The target was an SRPBCC domain-containing protein from Bacteroidota, possibly a single domain of it. Its site combined helical surfaces with neighbouring loops and strands, and the binder was a 113-residue nanobody.

Target sequence: MSHSIYFNFIIKSDKFSVYKAVSEPGHLENWWPLKCSGIPRVGEQFNFNFTDKYDWYAEVTSCKQWDHIHYKMTKSDDDWNSTTFGFKLKEKDNGTCLNFFHTDWSELNNHFKHSSFCWAMLLNGLKSYLEKGEIIPFEKRS

Starting nanobody: QVQLQESGGGLVQPGGSLRLSCAASGTIDINHQNGWYRQAPGKERELVASIGANGSKSYAESVEGRFTISRDNVKNTLYLQMNSLKPEDTAMYYCRDRVNGSWGQGTQVTVSS

The predicted pose of the binder on its target:
């Protein structure tokens, strides 16, 4: 049985800017990892660094510029490994609708529940970054 | 409230050029992302070019290499330089202030042989 985290919300920004923020390392560093590297192309590896002790890796399994990007975790916490998270964008009159998912969890464990809360906080920071240019300090992101 | 007015459209032959202007009644906020959209008859409105607060520019694949967005903060004006125009570029063109959420009247671009 697999379990998923979903969020759907509007960001008051155009979809080009939203796509860059979820796919380009320099932008990702402003709302999620401390350091990031990678190329948003299918088959490419991303590194998400959170401190000296936490180096996480993912593979881009699907992407289309301005439309979506999917990341499959390849090295992370045991229960994050082999899960996939991603973003699907649609332009709306009042901004960009972002559909977030984090799928393929094997259990609804405490870490799943904690990750759901952390994602909500991180995605709110992404919204603030894109709408207001605000960068939440890394230690306050989640 | 910022009022936006598009101008510079017209009839042009394939391969021609046009420069669209978007005049704002107030100061364009440099922290906003500004964009040009277009809508062809019977189609949804699509984003074709955007310029971020830091001046970075992005384009739809269909216009990349042919269109250039720019902003003049002194004149409070957004521009779209359109080169190598094709019949498929025929549409009503709109600029947008994201804060307002409203669309202006637009300016018609018609590319016809």
């Amino acid at each position: 049985m697999s379990h998923s985290i979903y969020f759907n919300f509007i960001i008051k920004s155009d979809k080009f800017s939203v796509y860059k923020a979820v796919s380009e390392p320099g932008h990702l560093e402003n709302w999620w990892p401390l350091k990031c590297s990678g190329i948003p192309r299918v088959g490419e590896q991303f590194n998400f660094n959170f401190t000296d002790k936490y180096d996480w890796y993912a593979e881009v399994t699907s992407c289309k510029q301005w439309d979506h990007i999917h990341y499959k975790m390849t090295k992370s916490d045991d229960d994050w490994n082999s899960t996939t998270f991603g973003f699907k964008l649609k332009e709306k009159d009042n901004g960009t609708c972002l559909n977030f998912f984090h799928t393929d969890w094997s259990e609804l464990n405490n870490h799943f529940k904690h990750s759901s809360f952390c994602w909500a906080m991180l995605l709110n920071g992404l919204k603030s970054y894109l709408e207001k240019g605000e960068i939440i300090p890394f230690e306050k992101r989640s | 409230q910022v009022q936006l007015q598009e101008s510079g459209g017209g009839l042009v032959q394939p391969g021609g050029s046009l420069r669209l202007s978007c005049a704002a009644s107030g100061t364009i906020d440099i922290n906003h992302q500004n964009g040009w959209y277009r809508q062809a008859p019977g189609k949804e409105r699509e984003l074709v070019a955007s310029i971020g607060a830091n001046g970075s520019k992005s384009y739809a694949e269909s216009v990349e290499g042919r269109f250039t967005i720019s902003r003049d903060n002194v004149k409070n004006t957004l521009y779209l330089q359109m080169n190598s125009l094709k019949p498929e570029d025929t549409a009503m063109y709109y600029c947008r202030d994201r804060v307002n959420g409203s669309w202006g009247q637009g300016t018609q671009v018609t590319v016809s042989s």

Numbering ran sequentially along each chain, without an antibody scheme. All structures and binding effects were computed, not measured. The starting design, which served as the first running best, contacted target Asp14, Phe16, Ser17, Lys20, Trp66, Glu91 and Asp93.

## Candidate 1

The nanobody received histidine in place of Val99, a CDR3 residue with no persistent target contact. With this change, predicted binding fell. No reliable complex was modelled, leaving the cause unexplained, and valine stayed.

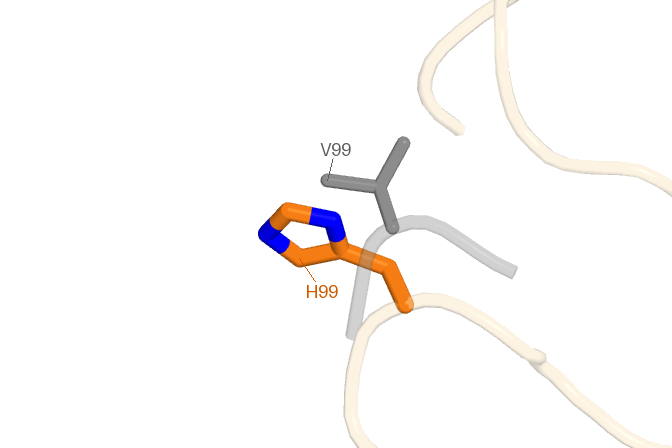
Histidine in place of Val99, with no target residue near enough to draw; close-ups show old side chains gray, new ones orange and target residues blue. Dashes in these pictures mark polar contacts in a single prediction; the text counts only contacts that most of the models share.

## Candidate 2

This candidate had histidine in place of Ser50 and glutamate in place of both Tyr59 and Arg98. Ser50 had grazed target Asp14 and Phe16, Tyr59's backbone had hydrogen-bonded to target Trp66, and Arg98 had formed a salt bridge with target Asp14. As modelled, the candidate plausibly bound worse, and it was dropped. Its placement was uncertain; charge repulsion between Glu98 and target Asp14 may have contributed.

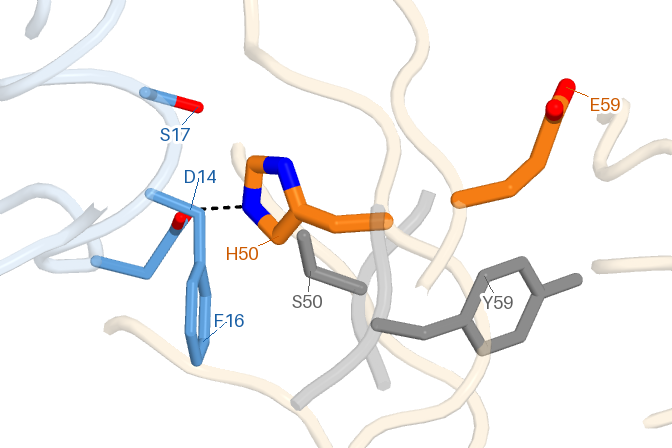
Histidine in place of Ser50 and glutamate in place of Tyr59, with target Asp14, Phe16 and Ser17.

## Candidate 3

CDR2 received threonine in place of Asn54, which had no regular partner, and glycine in place of Ser58, which had rested against target Phe16 and Trp66 and hydrogen-bonded to Lys20. Following these changes, the nanobody was expected to bind more tightly, and both were kept.

Thr54 met target Tyr129, while Gly58 only skimmed target Phe16 and Lys20. Binder Ser50 and Ala53 settled against target Asp14 and Lys132, respectively, and binder Lys57's backbone bonded to target Lys20, although binder Gln33 lost its bond to target Ser17. Removing a side chain may have let CDR2 sit closer, but neither change was tested alone.

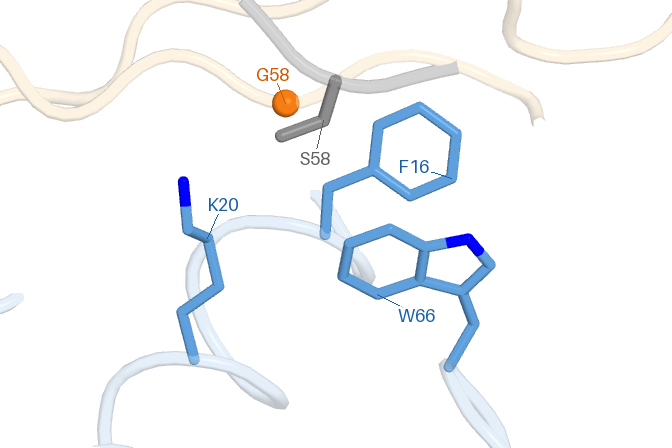
Glycine in place of Ser58, with target Phe16, Lys20 and Trp66.

## Candidate 4

The change was isoleucine in place of Gly52, a CDR2 residue lightly touching target Asp14 and Ser17. It was predicted to be strongly affinity-reducing and was discarded. No dependable binding arrangement emerged, perhaps because the branched side chain lacked room.

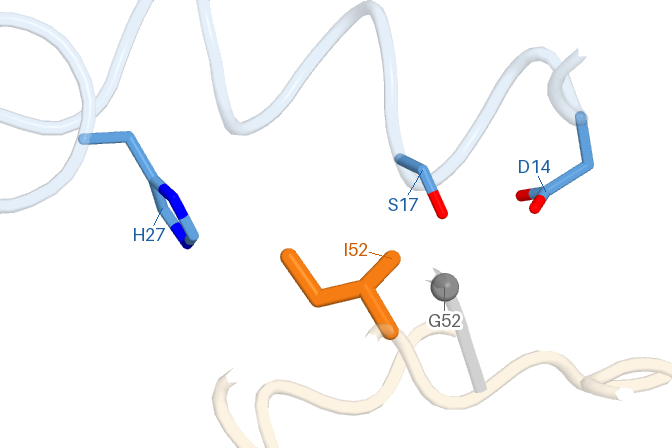
Isoleucine in place of Gly52, with target Asp14, Ser17 and His27.

## Candidate 5

CDR3 received phenylalanine in place of Arg98, which by then lay against target Lys12 and Ser13 and hydrogen-bonded to the Lys12 backbone. With phenylalanine present, computed binding rose, giving a new running best. The ring covered target Ser13 and Asp14, while binder Arg96 lost its packing against target Asp93. A neutral ring possibly supplied contact surface without putting positive charge beside target Lys12.

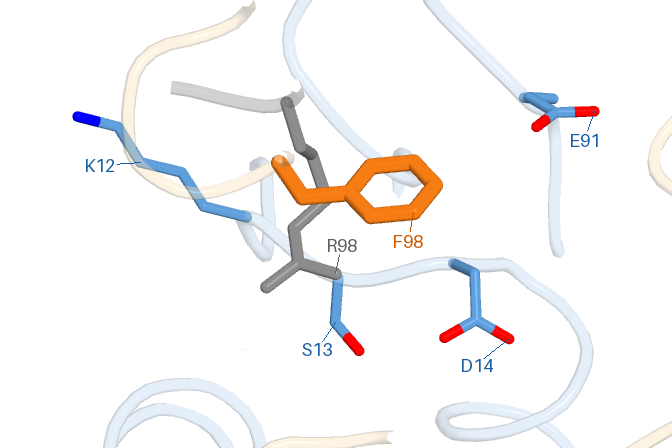
Phenylalanine in place of Arg98, with target Lys12, Ser13, Asp14 and Glu91.

## Candidate 6

Asparagine in place of Gln33, a CDR1 residue resting on target Ser13, accompanied histidine in place of the still unengaged Val99. By prediction, this nanobody plausibly bound better, and both changes were carried forward.

Asn33 hydrogen-bonded to target Ser13, Asp14 and Ser17 and to the Asp14 backbone. His99 merely brushed target Lys12, against which binder Phe98 now packed. The shorter amide seemed the likelier contributor, given these bonds and histidine's earlier result, although it was not isolated.

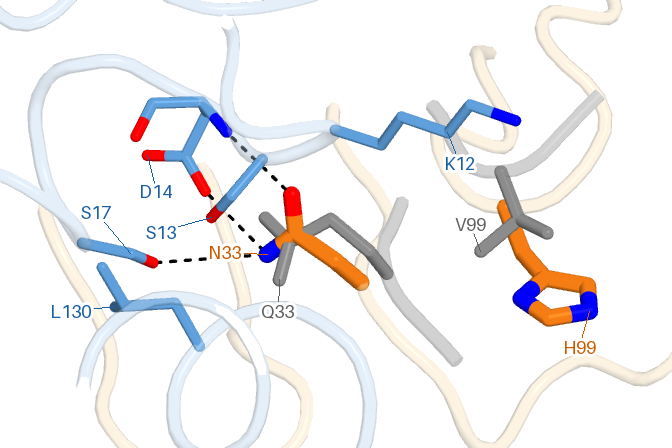
Asparagine in place of Gln33 and histidine in place of Val99, with target Lys12, Ser13, Asp14 and Ser17.

## Candidate 7

Histidine in place of Asn33, which had bonded to target Ser13, Asp14 and Ser17, came with isoleucine in place of Gly58, which had skimmed target Phe16 and Lys20. Following these changes, much weaker binding was expected, and neither was kept.

His33 lacked the bonds to target Ser17 and the Asp14 backbone. Ile58 pressed against target Phe16 and Lys20, but binder Ser50, Ser56 and Lys57 lost contacts, suggesting that added bulk displaced CDR2.

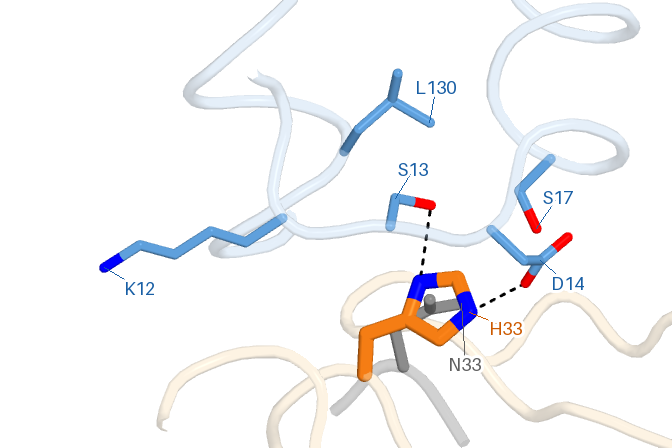
Histidine in place of Asn33, with target Ser13, Asp14 and Ser17.

## Candidate 8

CDR2 received arginine in place of Lys57, whose backbone hydrogen-bonded to target Lys20. The change was computed to be roughly affinity-neutral, so lysine stayed. Binder Phe98 lost its packing on target Lys12, but the bond to Lys20 persisted, presumably because it needed no particular side chain.

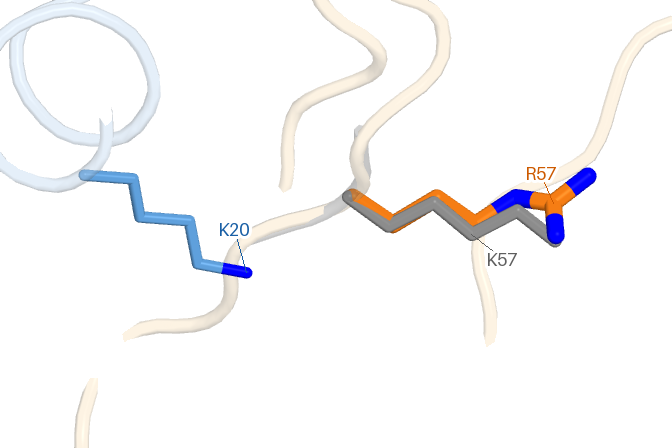
Arginine in place of Lys57, with target Lys20.

## Candidate 9

Serine in place of Gly52, which had grazed target Ser17, was paired with valine in place of Thr54, which had leaned on target Tyr129. With both present, predicted binding stayed about level, and the running best stood. Ser52 still grazed target Ser17, and Val54 reached target Tyr129 and Gly133. Serine was apparently small enough, and valine preserved threonine's branched shape.

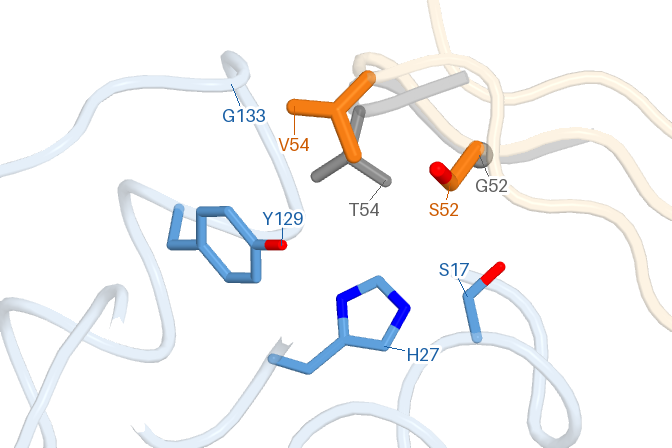
Valine in place of Thr54 and serine in place of Gly52, with target Ser17, His27, Tyr129 and Gly133.

## Candidate 10

CDR2 received isoleucine in place of Ser56, a hydrogen-bond partner of target His27. In the model, the nanobody plausibly bound worse, so serine remained. Ile56 lay against target Ser17 and His27 without that bond, and binder Asn33 lost its bond to the target's Asp14 backbone. Extra bulk may have disturbed this polar patch.

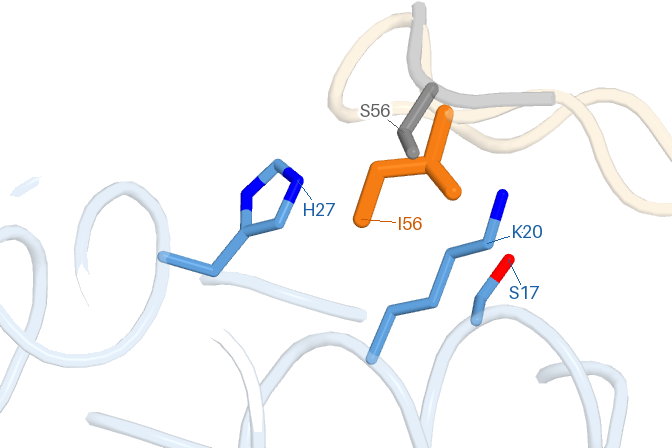
Isoleucine in place of Ser56, with target Ser17, Lys20 and His27.

## Candidate 11

This candidate had asparagine in place of Gly52 and lysine in place of both Gly58 and Tyr59. The old residues had lightly touched target Ser17, Phe16 and Lys20, and Phe16 and Trp66, respectively. Following these changes, the nanobody was predicted to bind far less tightly and was set aside. It could not be placed reliably; crowding and repulsion from target Lys20 were possible causes.

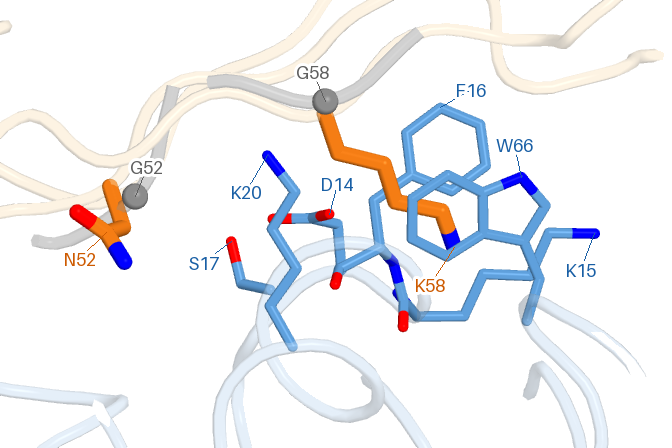
Lysine in place of Gly58 and asparagine in place of Gly52, overlaid on the earlier design's pose, with target Asp14, Phe16, Ser17 and Lys20.

## Candidate 12

The change was glutamate in place of Lys57, whose main chain bonded to target Lys20. It was modelled as essentially affinity-neutral and was not adopted. The bond survived charge reversal, again suggesting that this side chain mattered little.

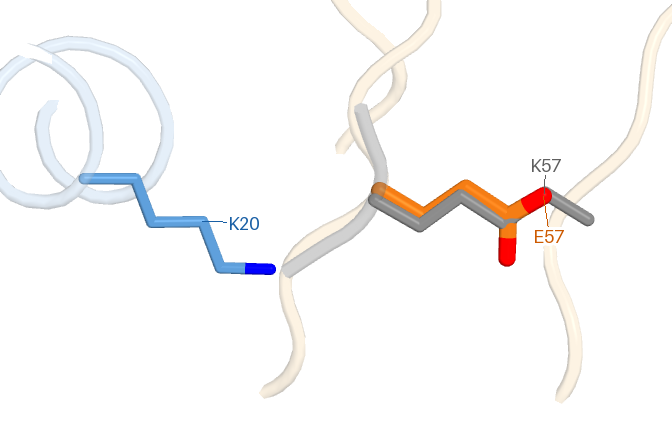
Glutamate in place of Lys57, with target Lys20.

## Candidate 13

Valine in place of Ala53 and isoleucine in place of Lys57 joined asparagine in place of CDR3's Gly101. Ala53 had rested on target Lys132, Lys57's backbone had bonded to target Lys20, and Gly101 had no lasting contact. With these changes, predicted binding rose, and the candidate became the running best.

Val53 spanned target Glu131 and Lys132, Ile57 kept the backbone bond, and Asn101 hydrogen-bonded to the target's Asp93 backbone. Binder Ser56 lost its bond to target His27, and binder Asn33 and Phe98 lost some packing. The new contacts presumably outweighed these losses, though individual contributions were unresolved.

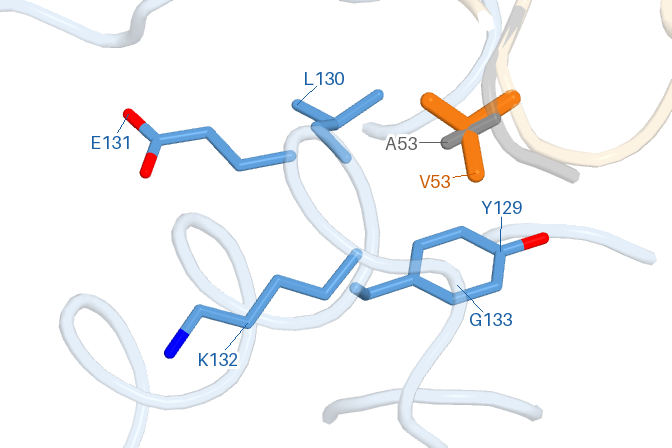
Valine in place of Ala53, with target Tyr129, Glu131 and Lys132.

## Candidate 14

Asparagine stood in place of both Ser56, which had grazed target Ser17, Lys20 and His27, and Phe98, which had covered target Ser13 and Asp14. As computed, the candidate plausibly bound worse, and it was dropped.

Asn56 bonded to target Ser17 and met His27, while Asn98 packed against target Ser13 alone. Binder Asn33 regained packing on target Ser13, and binder Arg96 gained a salt bridge to target Glu91. Losing the ring or enlarging residue 56 may have cost more than these contacts returned.

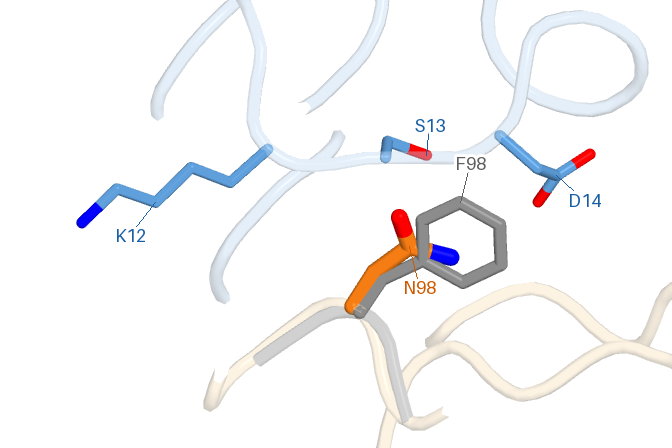
Asparagine in place of Phe98, with target Lys12, Ser13 and Asp14.

## Candidate 15

Threonine in place of Ser50, which had packed against and hydrogen-bonded to target Asp14, accompanied arginine in place of Ser56, still skimming target Ser17, Lys20 and His27. Following these changes, far weaker binding was predicted, and both serines stayed. Thr50 preserved serine's contacts and Arg56 bonded to target His27, but binder Tyr59 lost its backbone bond to target Trp66. The larger side chains possibly shifted CDR2.

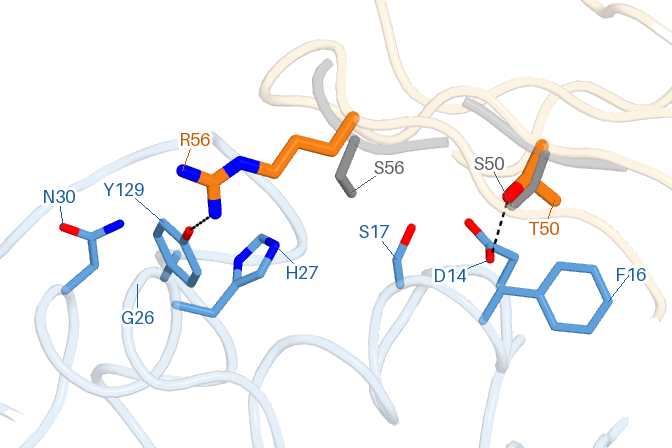
Threonine in place of Ser50 and arginine in place of Ser56, with target Asp14, Phe16, Ser17 and His27.

## Candidate 16

This candidate had leucine in place of Gly52, serine in place of Thr54 and histidine in place of CDR3's Arg96. The old residues had, respectively, brushed target Asp14 and Ser17, leaned on Tyr129 and bonded to the Asp93 backbone. The combination was predicted to be strongly affinity-reducing and was discarded.

Leu52 pressed on target Ser17, Ser54 lost target Tyr129, and His96 kept the backbone bond. Binder Arg45 gained a salt bridge to target Asp93, while binder Asn33 traded its bonds with target Ser13 and Asp14 for the Lys12 and Leu130 backbones. Bulk at position 52 may have pushed the interface out of register.

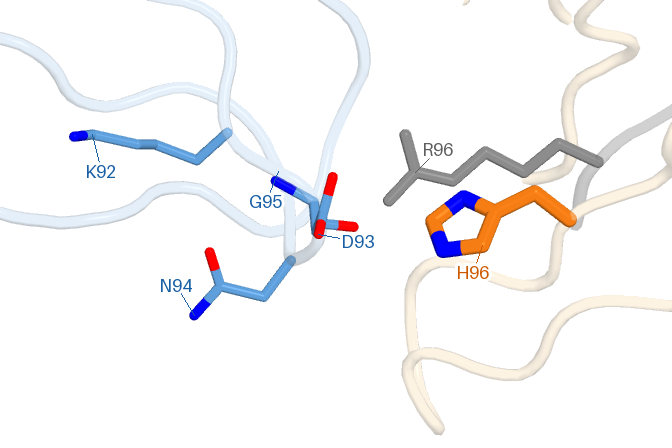
Histidine in place of Arg96, with target Lys92, Asp93, Asn94 and Gly95.

## Design and target preferences

Candidate 13 was the overall best, with a confidently modelled interface and far better predicted binding than the start.

Final nanobody: QVQLQESGGGLVQPGGSLRLSCAASGTIDINHNNGWYRQAPGKERELVASIGVTGSIGYAESVEGRFTISRDNVKNTLYLQMNSLKPEDTAMYYCRDFHNNSWGQGTQVTVSS

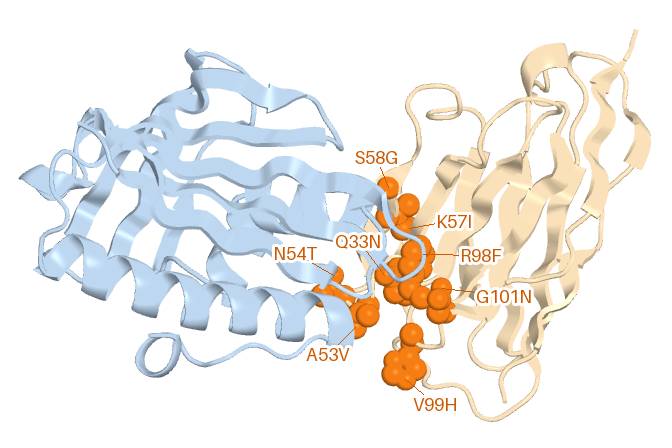
The whole final complex, with the target pale blue, the binder pale orange and side chains differing from the start as orange spheres.

The predictions favored compact polar side chains, binder Asn33 and Ser50, around target Ser13 and Asp14, with aromatic Phe98 alongside. Small branched residues at binder positions 53 and 54 suited target Tyr129, Glu131 and Lys132. Framework Tyr37 bonded to target Glu91, framework Leu47 covered target Asp14 and Phe16, and binder Arg96 and Asn101 hydrogen-bonded to the target's Asp93 backbone. Binder positions 57 and 59 held target Lys20 and Trp66 through their backbones, with 57 tolerating varied side chains.

The predictions also favored keeping CDR2 small at several positions: glycine or serine at 52, serine at 56 and glycine at 58. They disfavored larger residues there, even ones that added contacts, and glutamate or asparagine at binder position 98, although the evidence at 58 and for those last two residues came only from combined changes.